A helical minibinder against RusA

A phenylalanine on one of its strands is the landmark of this site on the endodeoxyribonuclease RusA, which also takes in nearby loops and a helix rich in isoleucine. The binder was a 63-residue chain that met this surface with two helices. All structures and effects on binding described here were computed, and none has been tested by experiment.

Target sequence: MGFEFFVPLKKIPKVTHQDKIISVKNGKPIIFDSHNLKEAKAIFKIGLISHIPGKMLNAPIGVELIWCFPLEKNKVDGDYYTKKPDADNLAKAFIDQMTKLNFWKDDSHISSIKSEKRYNSISGVYVRGYEL

Starting binder: GKSKYSSRFRFIFSFILRSIERSLKRFKKLAKKYKGDENYELFKEFVEFYEELIEKLKRLLRR

The first helix of the binder ran from the target's Phe6 to its Ile49 and Ser50. The second lay against the target's Ile46, Pro8 and Ile122. Edits always refer to the binder, and each mutant was compared with the template, meaning the best design up to that point.

For the Ile16Phe+Phe27Tyr+Lys56Arg mutant, the interface was predicted to bind worse. Tyr27 added hydrogen bonds to the backbone of the target's Ile46 and Gly47, and Arg56 to that of Ser121. However, the new Phe16 gave up the target's Ile122, and the binder's Phe15 came away from Glu4, Phe5 and Tyr126. Those losses may have outweighed the new bonds.

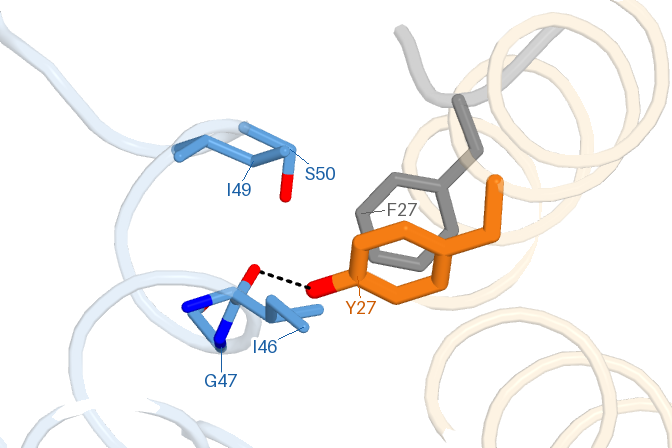
Phe27Tyr beside target Ile46, Gly47, Ile49 and Ser50, with the old side chain gray, the new one orange and the target's residues blue. These views use one predicted model apiece and draw its polar contacts as dashes; a bond that most other predictions lack is treated as absent in the text.

A first look at Arg8Lys+Ile16Ser+Ser23Leu suggested a large loss of predicted binding. Serine at 16 no longer reached the target's Phe6 or Ile122, and leucine at 23 could not make the old hydrogen bonds to Ser50 and His51. The binder shifted, again loosening its Phe15. A new salt bridge from Lys8 to the target's Glu64 was apparently poor compensation.

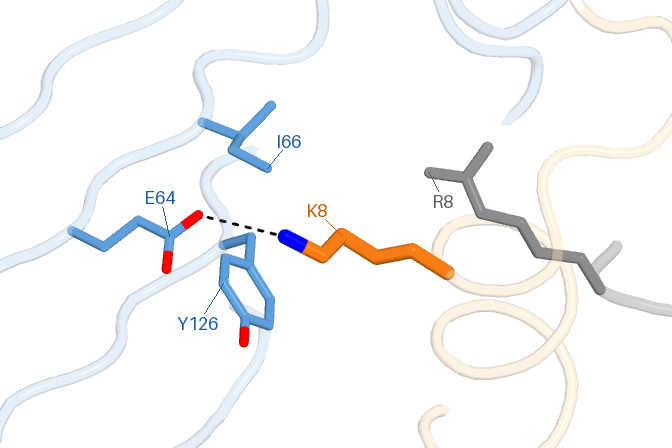
Arg8Lys with target Glu64, Ile66 and Tyr126, the old binder superposed on the new pose.

After Tyr5His+Phe46Glu, the predicted affinity was lower. Position 5 had no lasting contact in either form, which points to the second-helix edit. The binder's Phe46 had rested against the target's Leu9, Ile43, Ile46 and Gly47, whereas glutamate kept only Ile46, and the pose moved. A carboxylate is costly to strip of water on so nonpolar a surface.

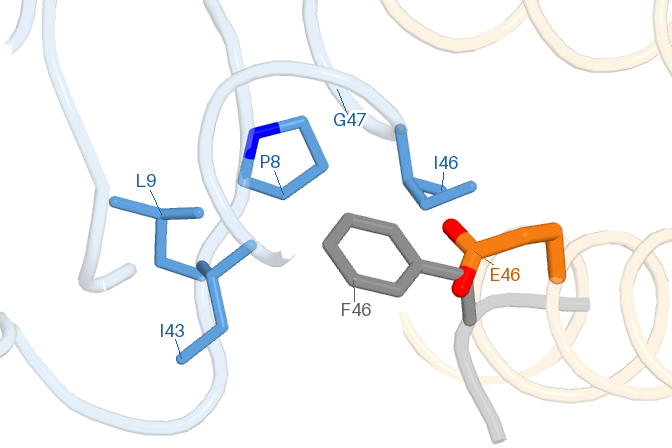
Phe46Glu among target Pro8, Leu9, Ile43, Ile46 and Gly47.

The Ile16Tyr+Glu38Trp+Tyr50Trp mutant was predicted to bind far worse. It could not be placed reliably on the target, so its contacts offer no explanation. In the template, Ile16 touched the target's Phe6 and Ile122, Tyr50 bonded to the backbone of Pro8, and the loop residue Glu38 only grazed Lys38. Crowding by the larger side chains is one possibility.

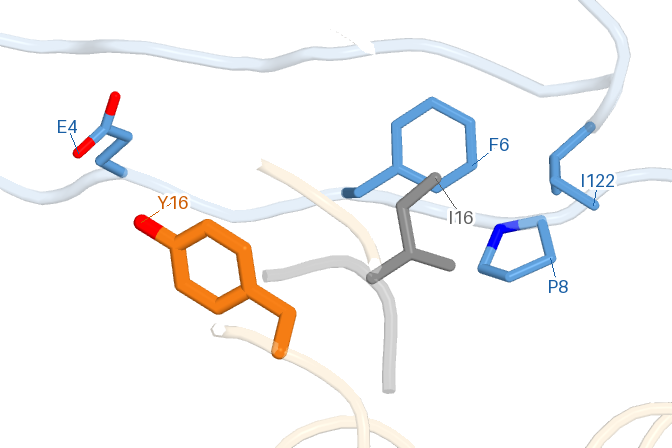
Ile16Tyr with target Glu4, Phe6, Pro8 and Ile122, the mutant superposed on the template's pose.

Phe46Lys+Leu53Lys appeared to hurt binding in the model. Like glutamate, lysine at 46 held only the target's Ile46. Lys53 lost the leucine's contact with Ile122 and scarcely reached Pro8, and the binder slid. Charge of either sign seemed unwelcome at 46, though here the second lysine may have shared the cost.

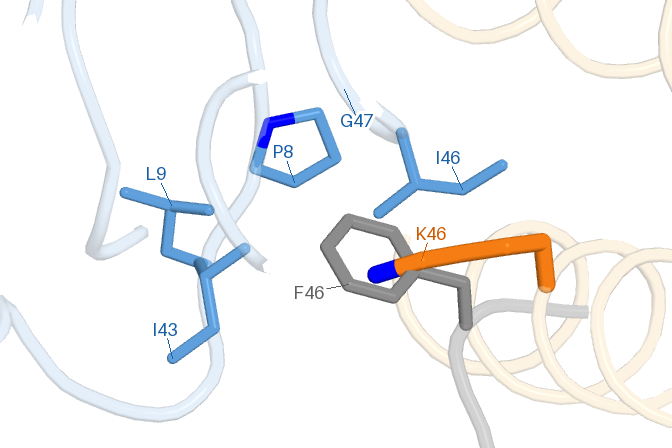
Phe46Lys among target Pro8, Leu9, Ile43, Ile46 and Gly47.

With Ile16Phe+Ile20Thr+Phe46Glu, the computed affinity was much lower. Phe16 kept the target's Phe6 and Ile122 and added Cys68, but the smaller, more polar Thr20 hardly met Pro8. Glu46 once more retained only the target's Ile46, and the pose changed. Weakening two hydrophobic contact points together probably explained the size of the drop.

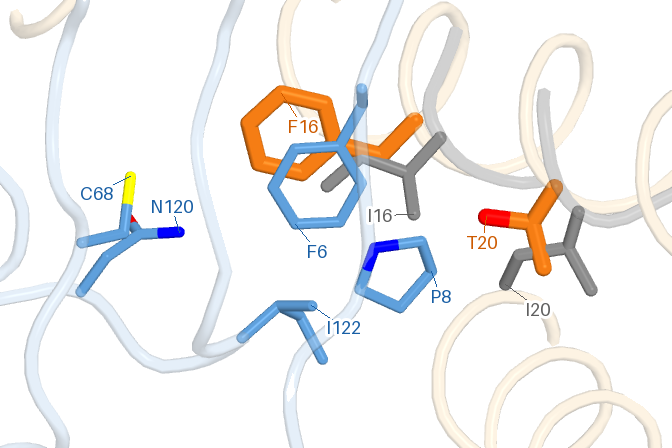
Ile16Phe and Ile20Thr near target Phe6, Pro8, Cys68, Asn120 and Ile122.

For Phe15Tyr+Phe46Leu, the interface was expected to bind far worse, and no trustworthy pose emerged. The binder's Phe15 had lain against the target's Glu4, Phe5, Phe6 and Tyr126. An added hydroxyl might not fit there, or leucine might fill too little of the space at 46, but the two could not be separated.

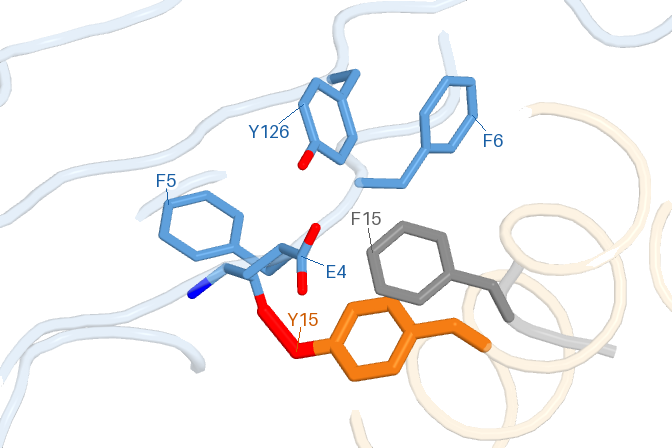
Phe15Tyr beside target Glu4, Phe5, Phe6 and Tyr126.

Ser23Thr+Leu42Met+Phe49Tyr looked harmful to predicted binding. Met42 still met the target's Ala42, Ile43 and Ile46, and Tyr49 still met Pro8, Leu9 and Lys10. Thr23 kept the hydrogen bond to Ser50 but not to His51, while the binder's Ser19 lost its packing against Phe6. Such small changes did not clearly account for the result.

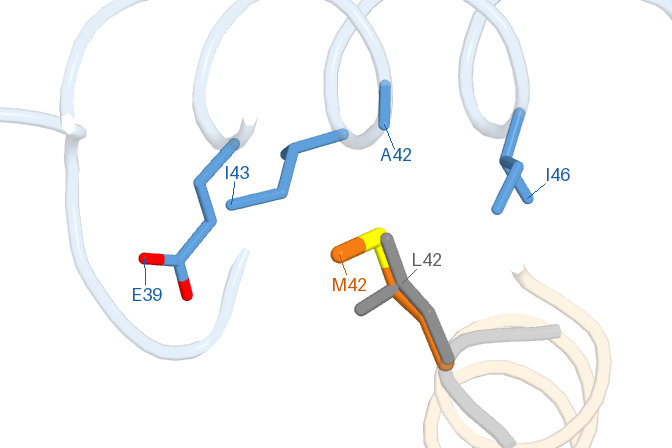
Leu42Met with target Glu39, Ala42, Ile43 and Ile46.

After Ile20Gln+Arg22Ala, the predicted affinity fell sharply. Arg22 had only brushed the target, and alanine made no lasting contact. Glutamine at 20 abandoned the target's Pro8, the binder moved, and its Ser19 lost the hydrogen bond to the Phe6 backbone. As with threonine, a polar side chain seemed a poor partner for the proline ring.

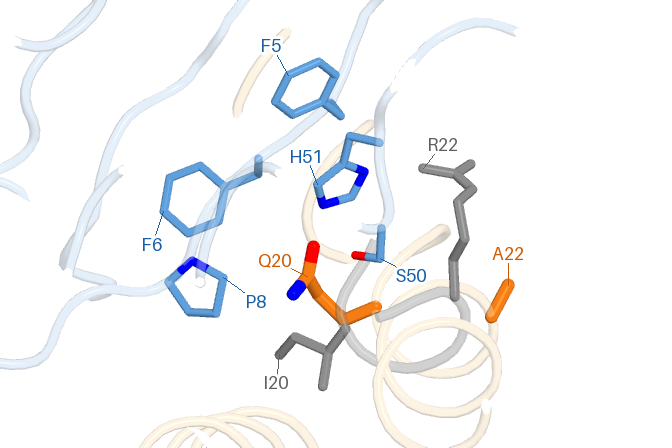
Ile20Gln and Arg22Ala near target Phe5, Phe6, Pro8, Ser50 and His51.

The Phe27Met+Phe46Trp mutant was computed to bind worse. Methionine lost the ring's contact with the target's Ile49 and only skimmed Ile46. Tryptophan kept most of the old partners at 46 but not Gly47, and the binder's Leu42 lifted from Ala42 and Ile43. The larger ring may have propped the second helix away.

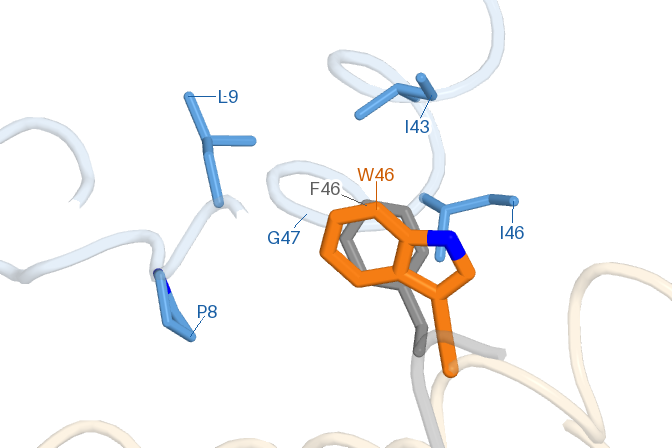
Phe46Trp among target Pro8, Leu9, Ile43, Ile46 and Gly47.

Ser19Ala+Phe46Ser seemed to damage predicted binding badly. The model found no dependable arrangement, so any reason has to come from the template. Alanine removed the hydroxyl that had bonded to the backbone of the target's Phe6, and serine at 46 would have left the patch around Leu9 and Ile43 largely uncovered.

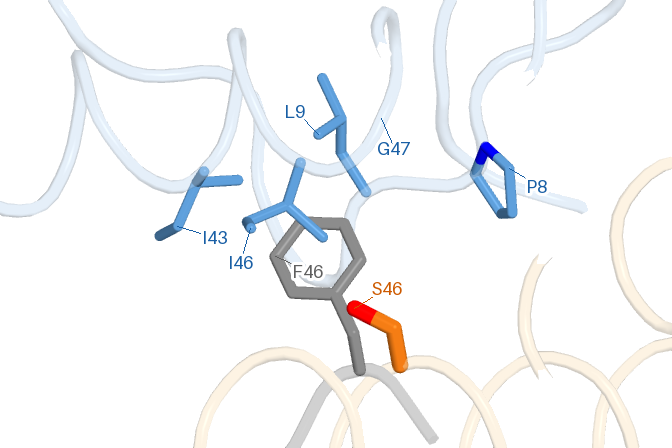
Phe46Ser among target Pro8, Leu9, Ile43, Ile46 and Gly47.

After Phe9Thr+Phe27Tyr+Glu55Ala, the predicted affinity was higher. Tyr27 kept the ring's contacts with the target's Ile46 and Ile49, added Ser50, and bonded to the Ile46 backbone. The binder's Arg26 gained a bond to the Ser50 backbone, although its Ser23 and Tyr50 lost bonds to His51 and Pro8. Position 9 stayed marginal at the target's Asp77, and 55 stayed out of contact. Tyrosine was the likeliest contributor, but it was not isolated and had also been in the first, weaker mutant, where Phe15 came loose. All three edits entered the template.

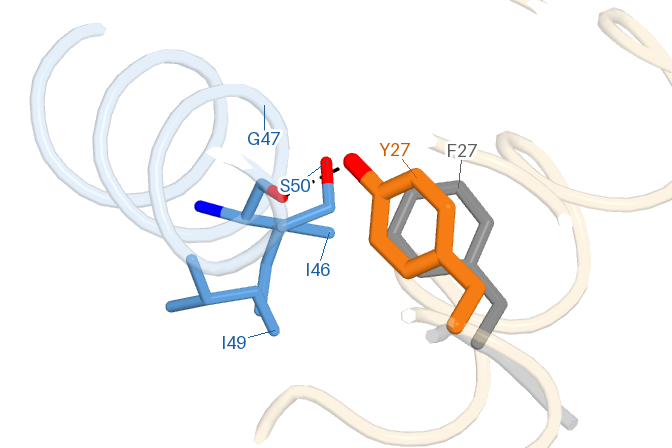
Phe27Tyr beside target Ile46, Gly47, Ile49 and Ser50.

For Ile16Leu+Arg26Ile, the modeled interface bound far worse than the new template. Leu16 kept the target's Phe6 but let go of Ile122, and Ile26 touched Ser50 without the arginine's hydrogen bond. Despite extra bonds from Tyr27 and Tyr50, the binder's Phe15 left Glu4, Phe5 and Tyr126. Its seating may depend on how its neighbor at 16 fits.

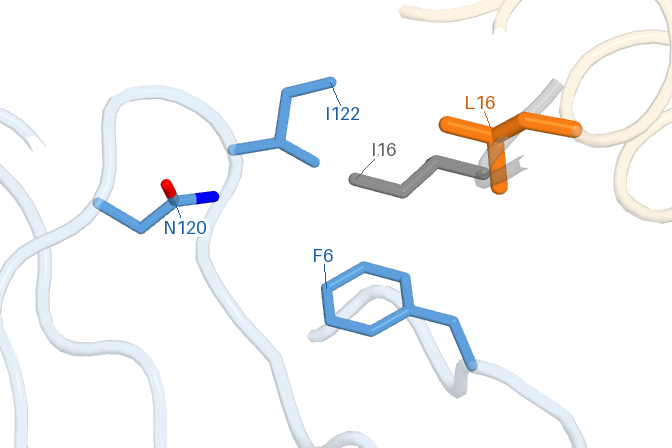
Ile16Leu with target Phe6, Asn120 and Ile122.

Ser19Asn+Phe49Gln came out as a heavy loss in predicted binding. Asn19 preserved the bond to the target's Phe6, and Gln49 bonded to the backbone of Pro8 and Lys10 in place of the aromatic packing there. Meanwhile, the binder's Tyr27 and Tyr34 both left the target's Ile49. Added polar contacts apparently could not replace buried nonpolar surface.

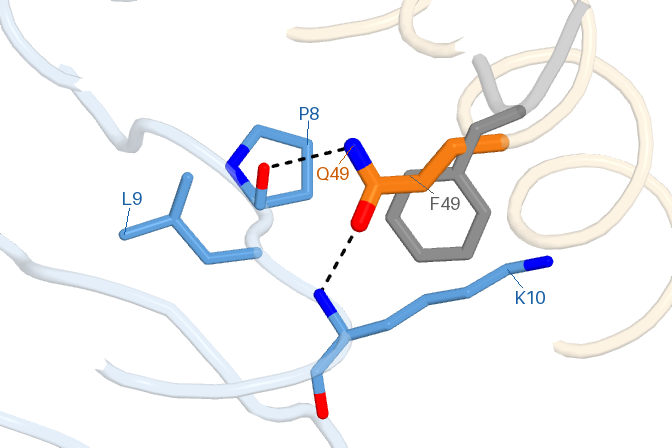
Phe49Gln beside target Pro8, Leu9 and Lys10.

Following Arg26Met+Leu30Gly+Leu42Gly, the expected affinity was much lower. Met26 touched the target's Ser50 but made no hydrogen bond. Gly30 lost Ile49, and Gly42 gave up Ala42 and Ile43 and only grazed Ile46. Besides removing hydrophobic cover from the target's helix, the glycines probably destabilized both binder helices.

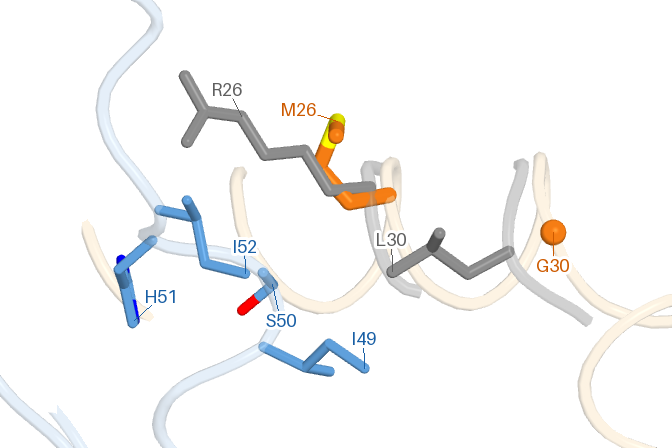
Arg26Met and Leu30Gly near target Ile49, Ser50, His51 and Ile52.

The Tyr27Asp+Phe43Tyr+Phe46Trp mutant was predicted to bind far worse. Asp27 bonded to the target's Ser50 but no longer covered Ile46 or Ile49, and Tyr43 moved from Ile49 to Ile46. Trp46 kept the old partners and added Val7, though the binder's Leu42 again left Ala42. Trading the ring at 27 for a charge was plausibly the main cost.

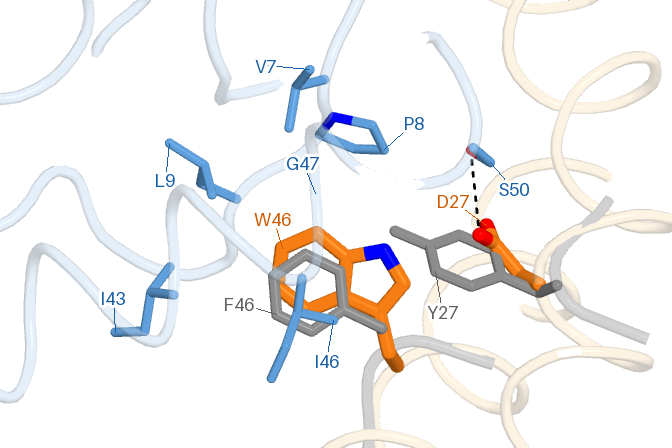
Phe46Trp and Tyr27Asp with target Val7, Pro8, Leu9, Ile43, Ile46, Gly47 and Ser50.

Ile16Phe+Leu53Ile seemed to help predicted binding. Both residues kept their target partners, Phe6 and Ile122 for position 16, and Pro8 and Ile122 for 53. Around them, the binder's Ile20 reached Phe6, Tyr27 bonded to the Gly47 backbone and Lys56 to that of Ser121, while Phe13 left Ile122 and Arg26 lost its bond. The fit may have become snugger, but Phe16 had also appeared in weaker mutants, so the credit belonged to the pair. Both edits joined the template.

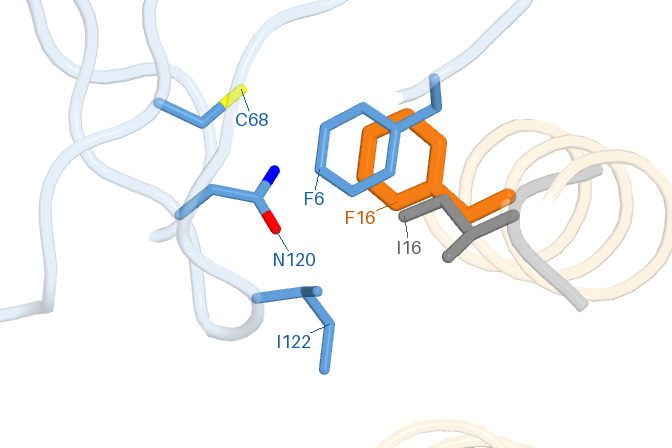
Ile16Phe with target Phe6, Cys68, Asn120 and Ile122.

After Ile12Val+Lys56Arg, the predicted affinity was about the same. Position 12 made no lasting contact either way, and arginine did what lysine had done, bonding to the backbone of the target's Ser121 and leaning on Ile122. The binder's Arg26 regained its bond to Ser50 without evident benefit, and the template was left unchanged.

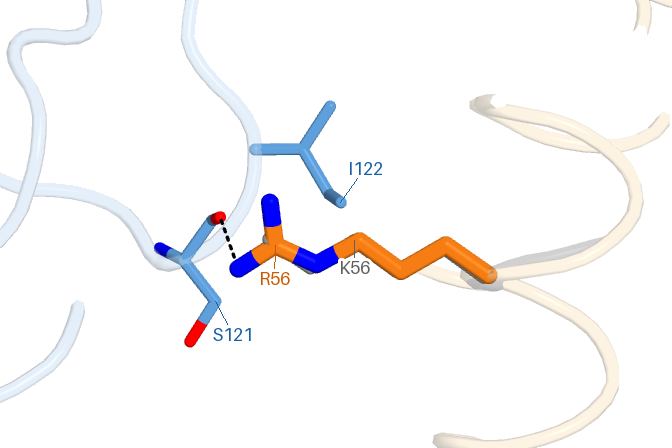
Lys56Arg beside target Ser121 and Ile122.

The best design therefore carried Phe9Thr+Ile16Phe+Phe27Tyr+Leu53Ile+Glu55Ala. It was predicted to bind far better than the starting binder, with a confidently modeled interface.

Final binder: GKSKYSSRTRFIFSFFLRSIERSLKRYKKLAKKYKGDENYELFKEFVEFYEEIIAKLKRLLRR

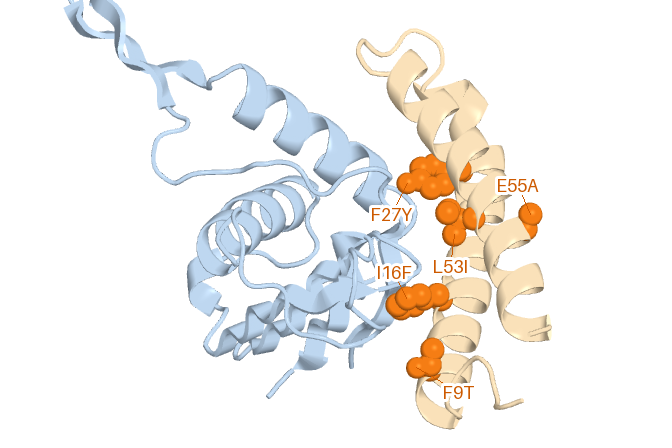
The whole final complex, with the target pale blue, the binder pale orange and side chains that differ from the start as orange spheres.

For this target, the predictions favored broad hydrophobic cover, with hydrogen bonds added only where they cost no packing. At binder position 46 they favored phenylalanine, lying against the target's Leu9, Ile43, Ile46 and Gly47. Every mutant replacing it fared worse, although each carried other edits too. The rest of the target's helix was best served by tyrosine at binder position 27, which combined a ring with backbone bonds, and by leucines at 30 and 42.

Around the target's Phe6, Pro8 and Ile122, the preferred binder had phenylalanines at 15, 16 and 49, isoleucines at 20 and 53, and tyrosine at 50. Ser19 and a long basic residue at 56 bonded to the target's backbone, and Arg26 lay against its Ser50. The predictions argued against charged or small polar residues at the hydrophobic positions, glycine in the helices, tryptophan at 46, and combinations that pulled the binder's Phe15 off the target's strand.